The target is the putative Fis-like DNA-binding protein of Neisseria meningitidis serogroup B.

Target sequence: MPHTLPDISQCIRQNLEQYFKDLNGTEPCGVYDMVLHQVEKPLLVCVMEQCGGNQSKASVMLGLNRNTLRKKLIQHGLL

Starting binder: MTLREELLELLERRAGNAGPHIERYVFKRLDRLEKEGKISKEKREEVIEKFIRVLEEEDIDNPFLMVRIFNELVEEAIEEEQ

Computed backbone of the complex, before any changes:
Amino acid sequence: MPHTLPDISQCIRQNLEQYFKDLNGTEPCGVYDMVLHQVEKPLLVCVMEQCGGNQSKASVMLGLNRNTLRKKLIQHGLL
Amino acid sequence: MTLREELLELLERRAGNAGPHIERYVFKRLDRLEKEGKISKEKREEVIEKFIRVLEEEDIDNPFLMVRIFNELVEEAIEEEQ
């Protein structure tokens, strides 16, 4: 049995391929924000859990400045 | 508040910046179907109400899933019009 980590790139590709099929003739729009929302939220949730809710630790771990992290947490309803 | 405004607020709360894009897809699809005579104005309002209810009851925040759910509700509505 191959021992692999789930591939984020493959997951994104598969979801987008299905989305393009699901449009029923409507033009795609907002794909960047759709993907960002799906990826960014679990990233923030997992890192905040690892850091015990400490935003200063999480910002260092994420490589984001603290104001950027706070804005993203608000955007995703995590604050 | 209109039904359209209610849906947009919910979509923005659940899917952030993707919300307006989902709302645009929804209304472009419904406008086309109504123009083509495939759904009535009353049925499109029913679809929007059902969509809001499903998103709220199942805590849906995945914009890709939102599109699939909406399409499913539309297909049901088209079948009911026949």
């Amino acid at each position: 049995m191959p021992h692999t980590l789930p591939d984020i790139s493959q997951c994104i590709r598969q979801n987008l391929e299905q989305y393009f099929k699901d449009l029923n003739g409507t033009e795609p729009c907002g794909v960047y924000d759709m993907v960002l929302h799906q990826v960014e939220k679990p990233l923030l949730v997992c890192v905040m859990e690892q850091c015990g809710g400490n935003q200063s630790k999480a910002s260092v771990m994420l490589g984001l400045n603290r104001n950027t992290l706070r804005k993203k947490l608000i955007q995703h309803g995590l604050l | 508040m209109t039904l359209r405004e209610e849906l947009l607020e919910l979509l923005e709360r659940r899917a952030g910046n993707a919300g307006p894009h989902i709302e645009r897809y929804v209304f472009k699809r419904l406008d086309r179907l109504e123009k083509e005579g495939k759904i009535s104005k009353e049925k499109r309002e029913e679809v929007i109400e059902k969509f809001i209810r499903v998103l709220e009851e199942e805590d849906i925040d995945n914009p890709f899933l939102m599109v699939r759910i909406f399409n499913e509700l539309v297909e049901e509505a088209i079948e009911e019009e026949q």

All structures and changes in binding described here are computed predictions, not measurements.

## Design 1

What do Y25Q, P63W and R68T do to the starting binder? They bring a large predicted loss. Binder Y25 originally rests on target L23 and T26, P63 meets target M34, H37 and Q38, and R68 forms a salt bridge with target D22. The mutant cannot be placed reliably, so no single mutation can be blamed.

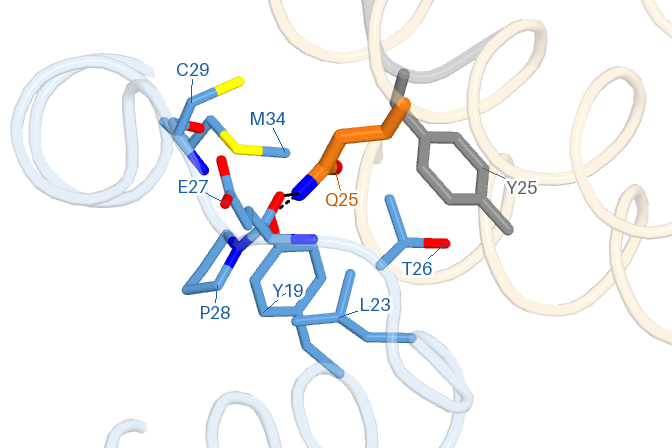
Y25Q near target L23, T26 and C29, with the old side chain gray, the new one orange and target residues blue. In every panel, a dashed line is a polar contact in that particular model; a bond that most other predictions lack is treated as absent in the text.

## Design 2

How does the starting binder fare with R14N, G16Y, R32L and V67M? Predicted affinity decreases sharply. Beforehand, binder R14's backbone hydrogen-bonds to target H37, which G16 grazes, while R32 bonds to the backbone of target N24 and V67 lies against target Y19. The new binding arrangement is too uncertain to show what replaces these contacts.

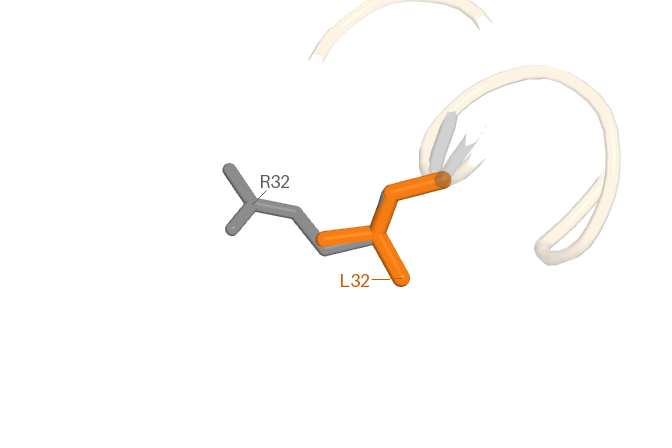
R32L, with the old binder overlaid on the new pose and no target residue near enough to draw.

## Design 3

What about R29K, E56R and N62D? The combination is computed to be unfavorable. Binder K29 loses arginine's contact with target N24, D62 still touches target Q38, and position 56 stays off the interface. A new salt bridge from binder K28 to target E27 apparently cannot offset contacts lost with target D22, C29 and M34.

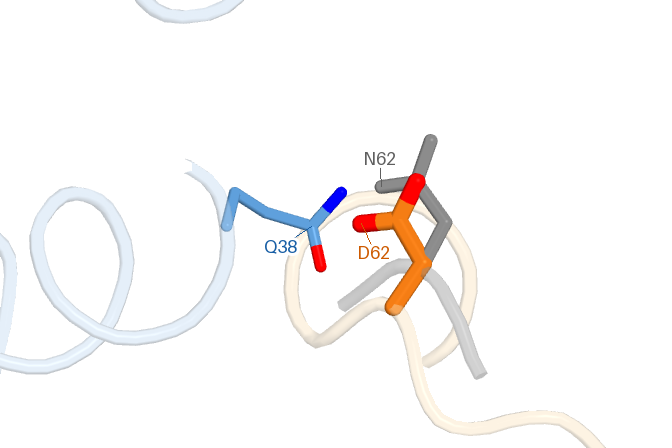
N62D beside target Q38.

## Design 4

Where do G16P, R24K, K38S and I78L lead? They give a predicted loss, and the starting binder stays. The shorter binder K24 no longer reaches target C29, and binder H21 loses its hydrogen bond to target D33, either of which may matter. Binder P16 only brushes target H37, as glycine does, and positions 38 and 78 make no lasting contact.

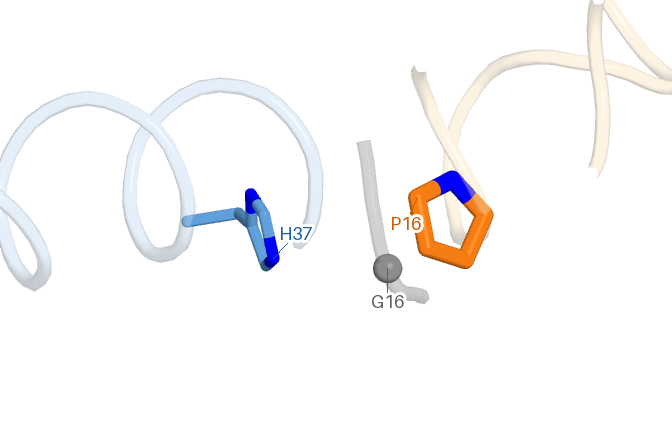
G16P beside target H37.

## Design 5

What follows from E6K, A18N, Y25F and F64M? Predicted affinity hardly changes, and the set is not kept. The binder shifts, with M64 keeping target Y19 and M34 but exchanging L16, V35 and Q38 for N15. Binder N18 only skims the surface, F25 retains target L23 and T26, and K6 makes no steady contact. Gains elsewhere, including binder V67 against target D22 and L23, may balance the losses.

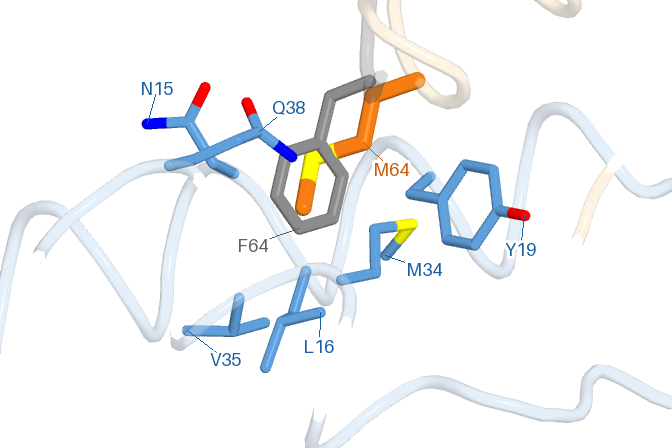
F64M among target N15, L16, Y19, M34, V35 and Q38.

## Design 6

What does Y25F do alone? It is predicted to be tolerated, with no gain to carry forward. Removing the hydroxyl costs a hydrogen bond to the backbone of target D22, but the ring still covers target L23 and T26. This suggests that the ring matters more than the hydroxyl.

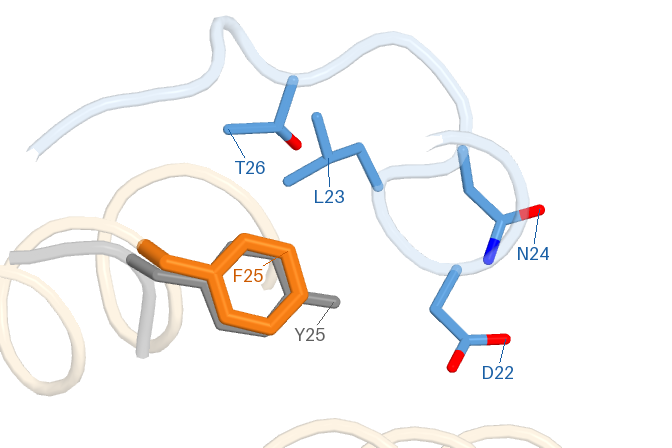
Y25F near target D22, L23, N24 and T26.

## Design 7

And if Y25F and F64M come with A18Q and K28E? Predicted affinity increases, making this the best design so far. Binder Q18 hydrogen-bonds to the backbone of target C29, and E28 to target T26. In a shifted pose, the flexible binder M64 fits against target N15, L16, Y19 and M34, while F25 keeps its packing.

Design 5 shares Y25F and F64M without a gain. Glutamine may reach a backbone partner that the shorter asparagine cannot, although no design isolates it.

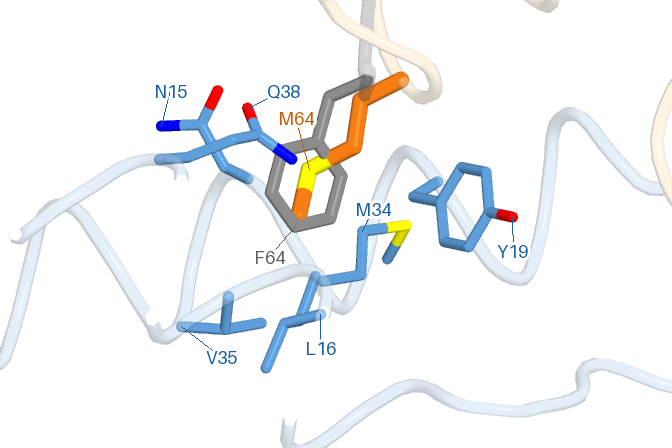
F64M with target N15, L16, Y19, M34, V35 and Q38.

## Design 8

Building on design 7, what is the effect of M64W? It is predicted to be damaging. Tryptophan keeps methionine's partners and adds target V35, but binder N62 loses its hydrogen bond to target Q38, and binder R68 its salt bridge to target D22. The bulky ring may gain its packing by displacing those polar neighbors.

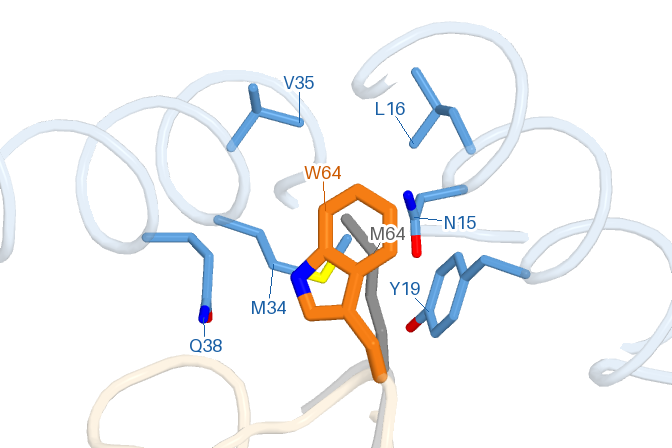
M64W among target L16, Y19, M34 and V35.

## Design 9

Do H21N, I48V and V74A make a difference? They are computed to be roughly neutral, so design 7 stays. Binder N21 still touches target C29 and adds a hydrogen bond to its backbone, while the two trimmed side chains lie off the interface. An extra hydrogen bond need not bring a predicted gain.

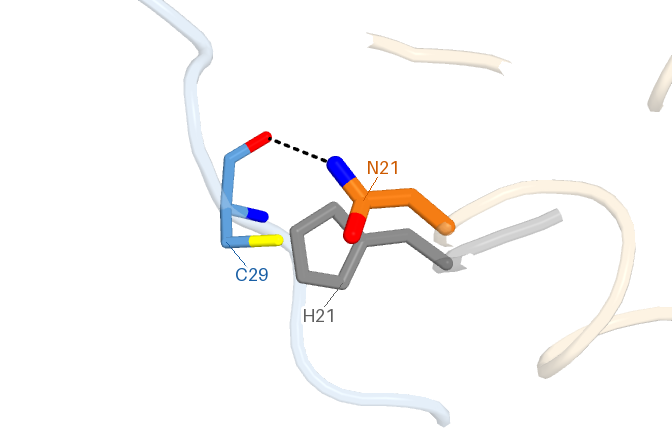
H21N beside target C29.

## Design 10

How do L11A, I52M and E72S compare with design 7? They are predicted to be advantageous, and all are carried forward. None steadily touches the target. Elsewhere, binder H21 gains contact with target L23, and binder R32 bonds to the backbone of target N24. The helices may settle differently, but the contacts do not reveal which mutation is responsible.

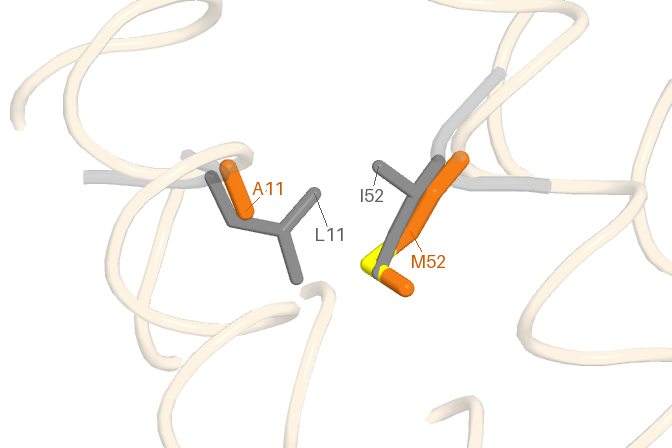
L11A and I52M, with no target residue near enough to draw.

## Design 11

What happens when R29N is added? There is a slight predicted gain, and this becomes the best design so far. Where arginine merely leans on target N24, binder N29 hydrogen-bonds to it, and binder N71 now does too. A short amide, able to donate and accept hydrogen bonds, seems to suit the target's own amide.

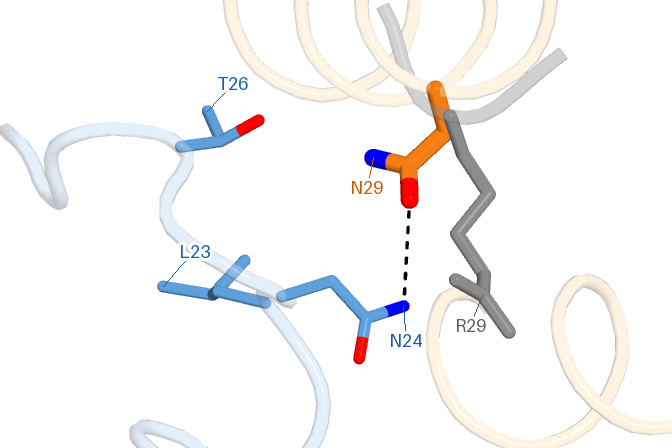
R29N near target L23, N24 and T26.

## Design 12

How does design 11 respond to F25W, E28T and R68K? Predicted affinity decreases. Binder W25 adds a hydrogen bond to the backbone of target L23, and K68 preserves the salt bridge with target D22. However, binder T28 scarcely reaches target T26, and R24 loses its bond to the backbone of target E27. The larger ring or the shorter threonine may disturb the fit along this target loop.

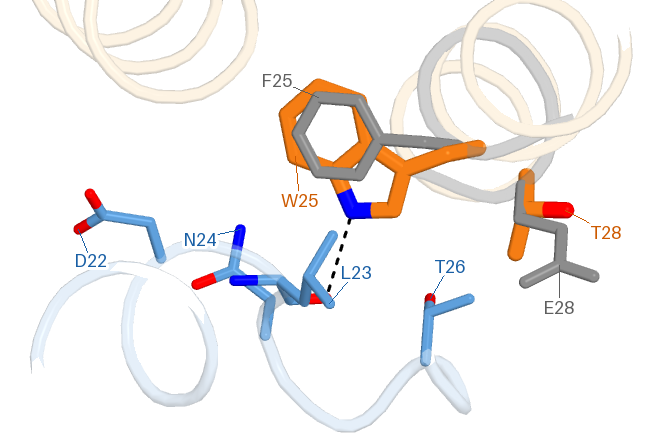
F25W and E28T near target D22, L23, N24 and T26.

## Design 13

What comes of L10V, V26A, E28K and S72E? Predicted binding is about level, and design 11 stays. Only position 28 of these binder sites contacts the target, trading its hydrogen bond with T26 for packing. Binder R24 again loses its bond to target E27, so neither bond looks essential, and their loss probably does not explain design 12 alone.

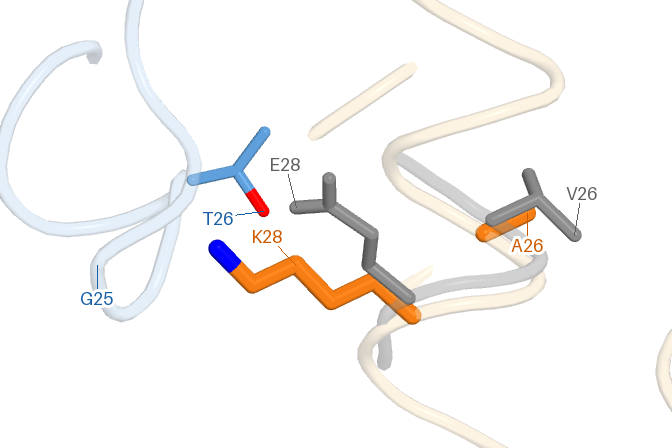
E28K and V26A near target G25 and T26.

## Design 14

What if V26A comes with H21D, N29R and A77G? This is computed to be strongly unfavorable. Binder H21 lies against target L23, P28 and C29 and bonds to the backbone of E27, whereas D21 only grazes C29. Binder R29 and N71 lack the hydrogen bonds to target N24, and positions 26 and 77 remain off the interface.

Since V26A is tolerated in design 13 and position 29 has only a slight effect in design 11, a short, charged aspartate facing nonpolar groups is a likely cause. Glycine may also weaken its helix.

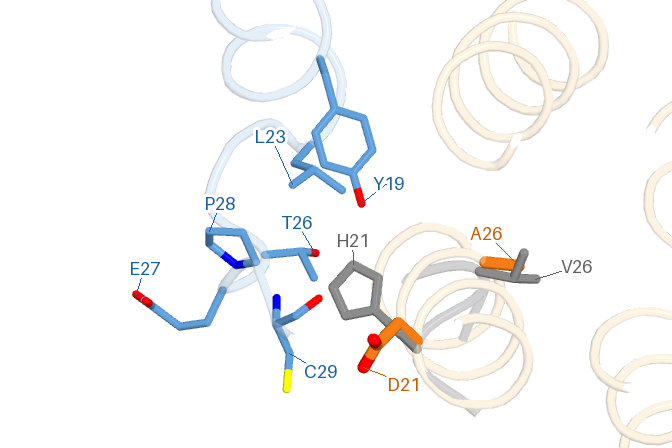
H21D and V26A with target L23, E27, P28 and C29.

## Design 15

Which way do Q18V, E28H, N29Y and P63M move design 11? The predicted loss is large. Binder V18 has no polar side chain to bond with target C29, and Y29 rests on target N24 without a hydrogen bond. Binder H28 keeps a bond to target T26, and M63 gains target Y19 and Q38, but H21 lets go of target L23 and E27. The new contacts seem a poor trade for the hold on the target loop.

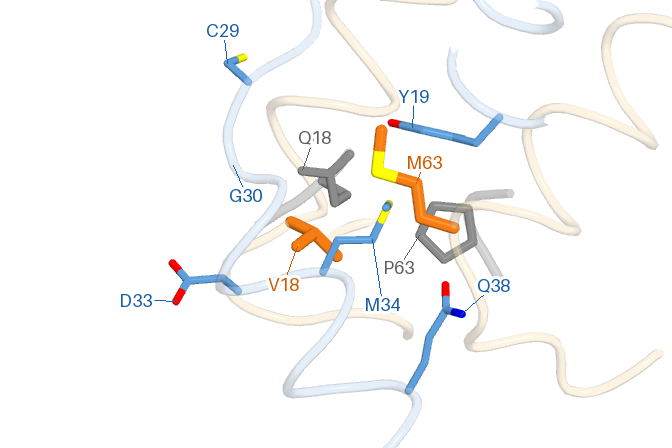
Q18V and P63M with target Y19, C29, D33, M34 and Q38.

## Design 16

What results from H21Y, R32S, N62H and M64S? The set is predicted to be severely damaging. Binder Y21 keeps histidine's contacts, but the small, polar S64 loses target L16 and M34, retaining only Y19. Binder H62 forfeits the hydrogen bond to target Q38, and S32 a faint contact with target N24. Uncovering the hydrophobic patch is a plausible cause, though not an isolated one.

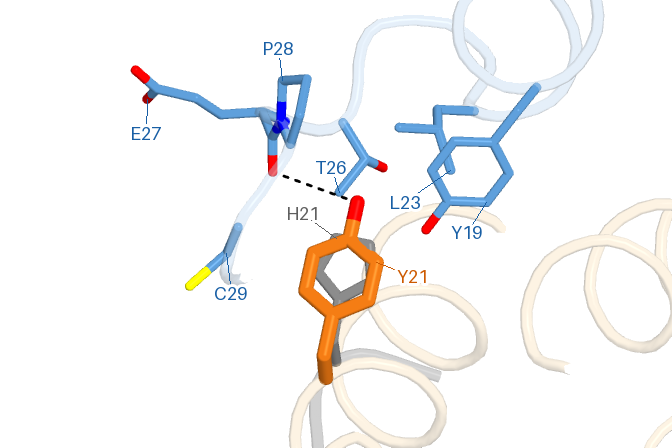
H21Y near target L23, T26, E27, P28 and C29.

## The resulting binder

Design 11 is the best overall, with a large predicted gain over the start. It carries L11A, A18Q, Y25F, K28E, R29N, I52M, F64M and E72S.

Final sequence: MTLREELLELAERRAGNQGPHIERFVFENLDRLEKEGKISKEKREEVIEKFMRVLEEEDIDNPMLMVRIFNSLVEEAIEEEQ

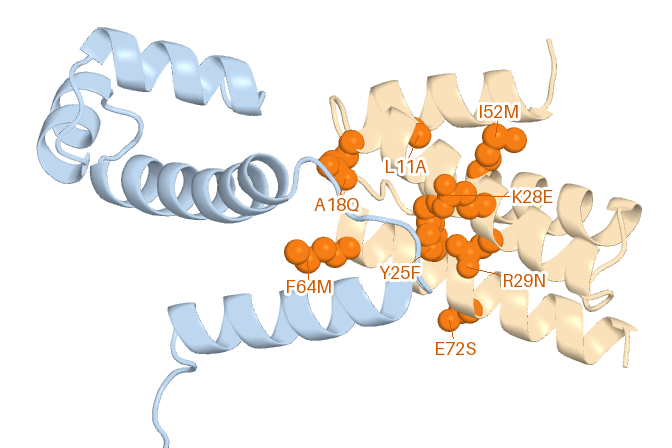
The final complex, with the target pale blue, the binder pale orange and side chains that differ from the start as orange spheres.

The predictions favor nonpolar cover for target L16, Y19, L23 and M34, supplied by binder F25, P63, M64 and V67. Position 64 appears to want a moderately sized hydrophobic side chain, and position 25 accepts phenylalanine or tyrosine.

Along the target loop from N24 to C29, they favor hydrogen-bonding binder residues: glutamine at 18, histidine or asparagine at 21, and asparagine at 29. Position 28 tolerates either charge. Binder N62 adds a hydrogen bond to target Q38, R68 a salt bridge to target D22, and N71 hydrogen bonds to target D22 and N24. Positions away from the interface can also contribute.

The clearest thing to avoid is tryptophan at binder position 64. Serine there, aspartate at 21, valine at 18 and replacements for P63 also look unfavorable, although each appears only alongside other mutations.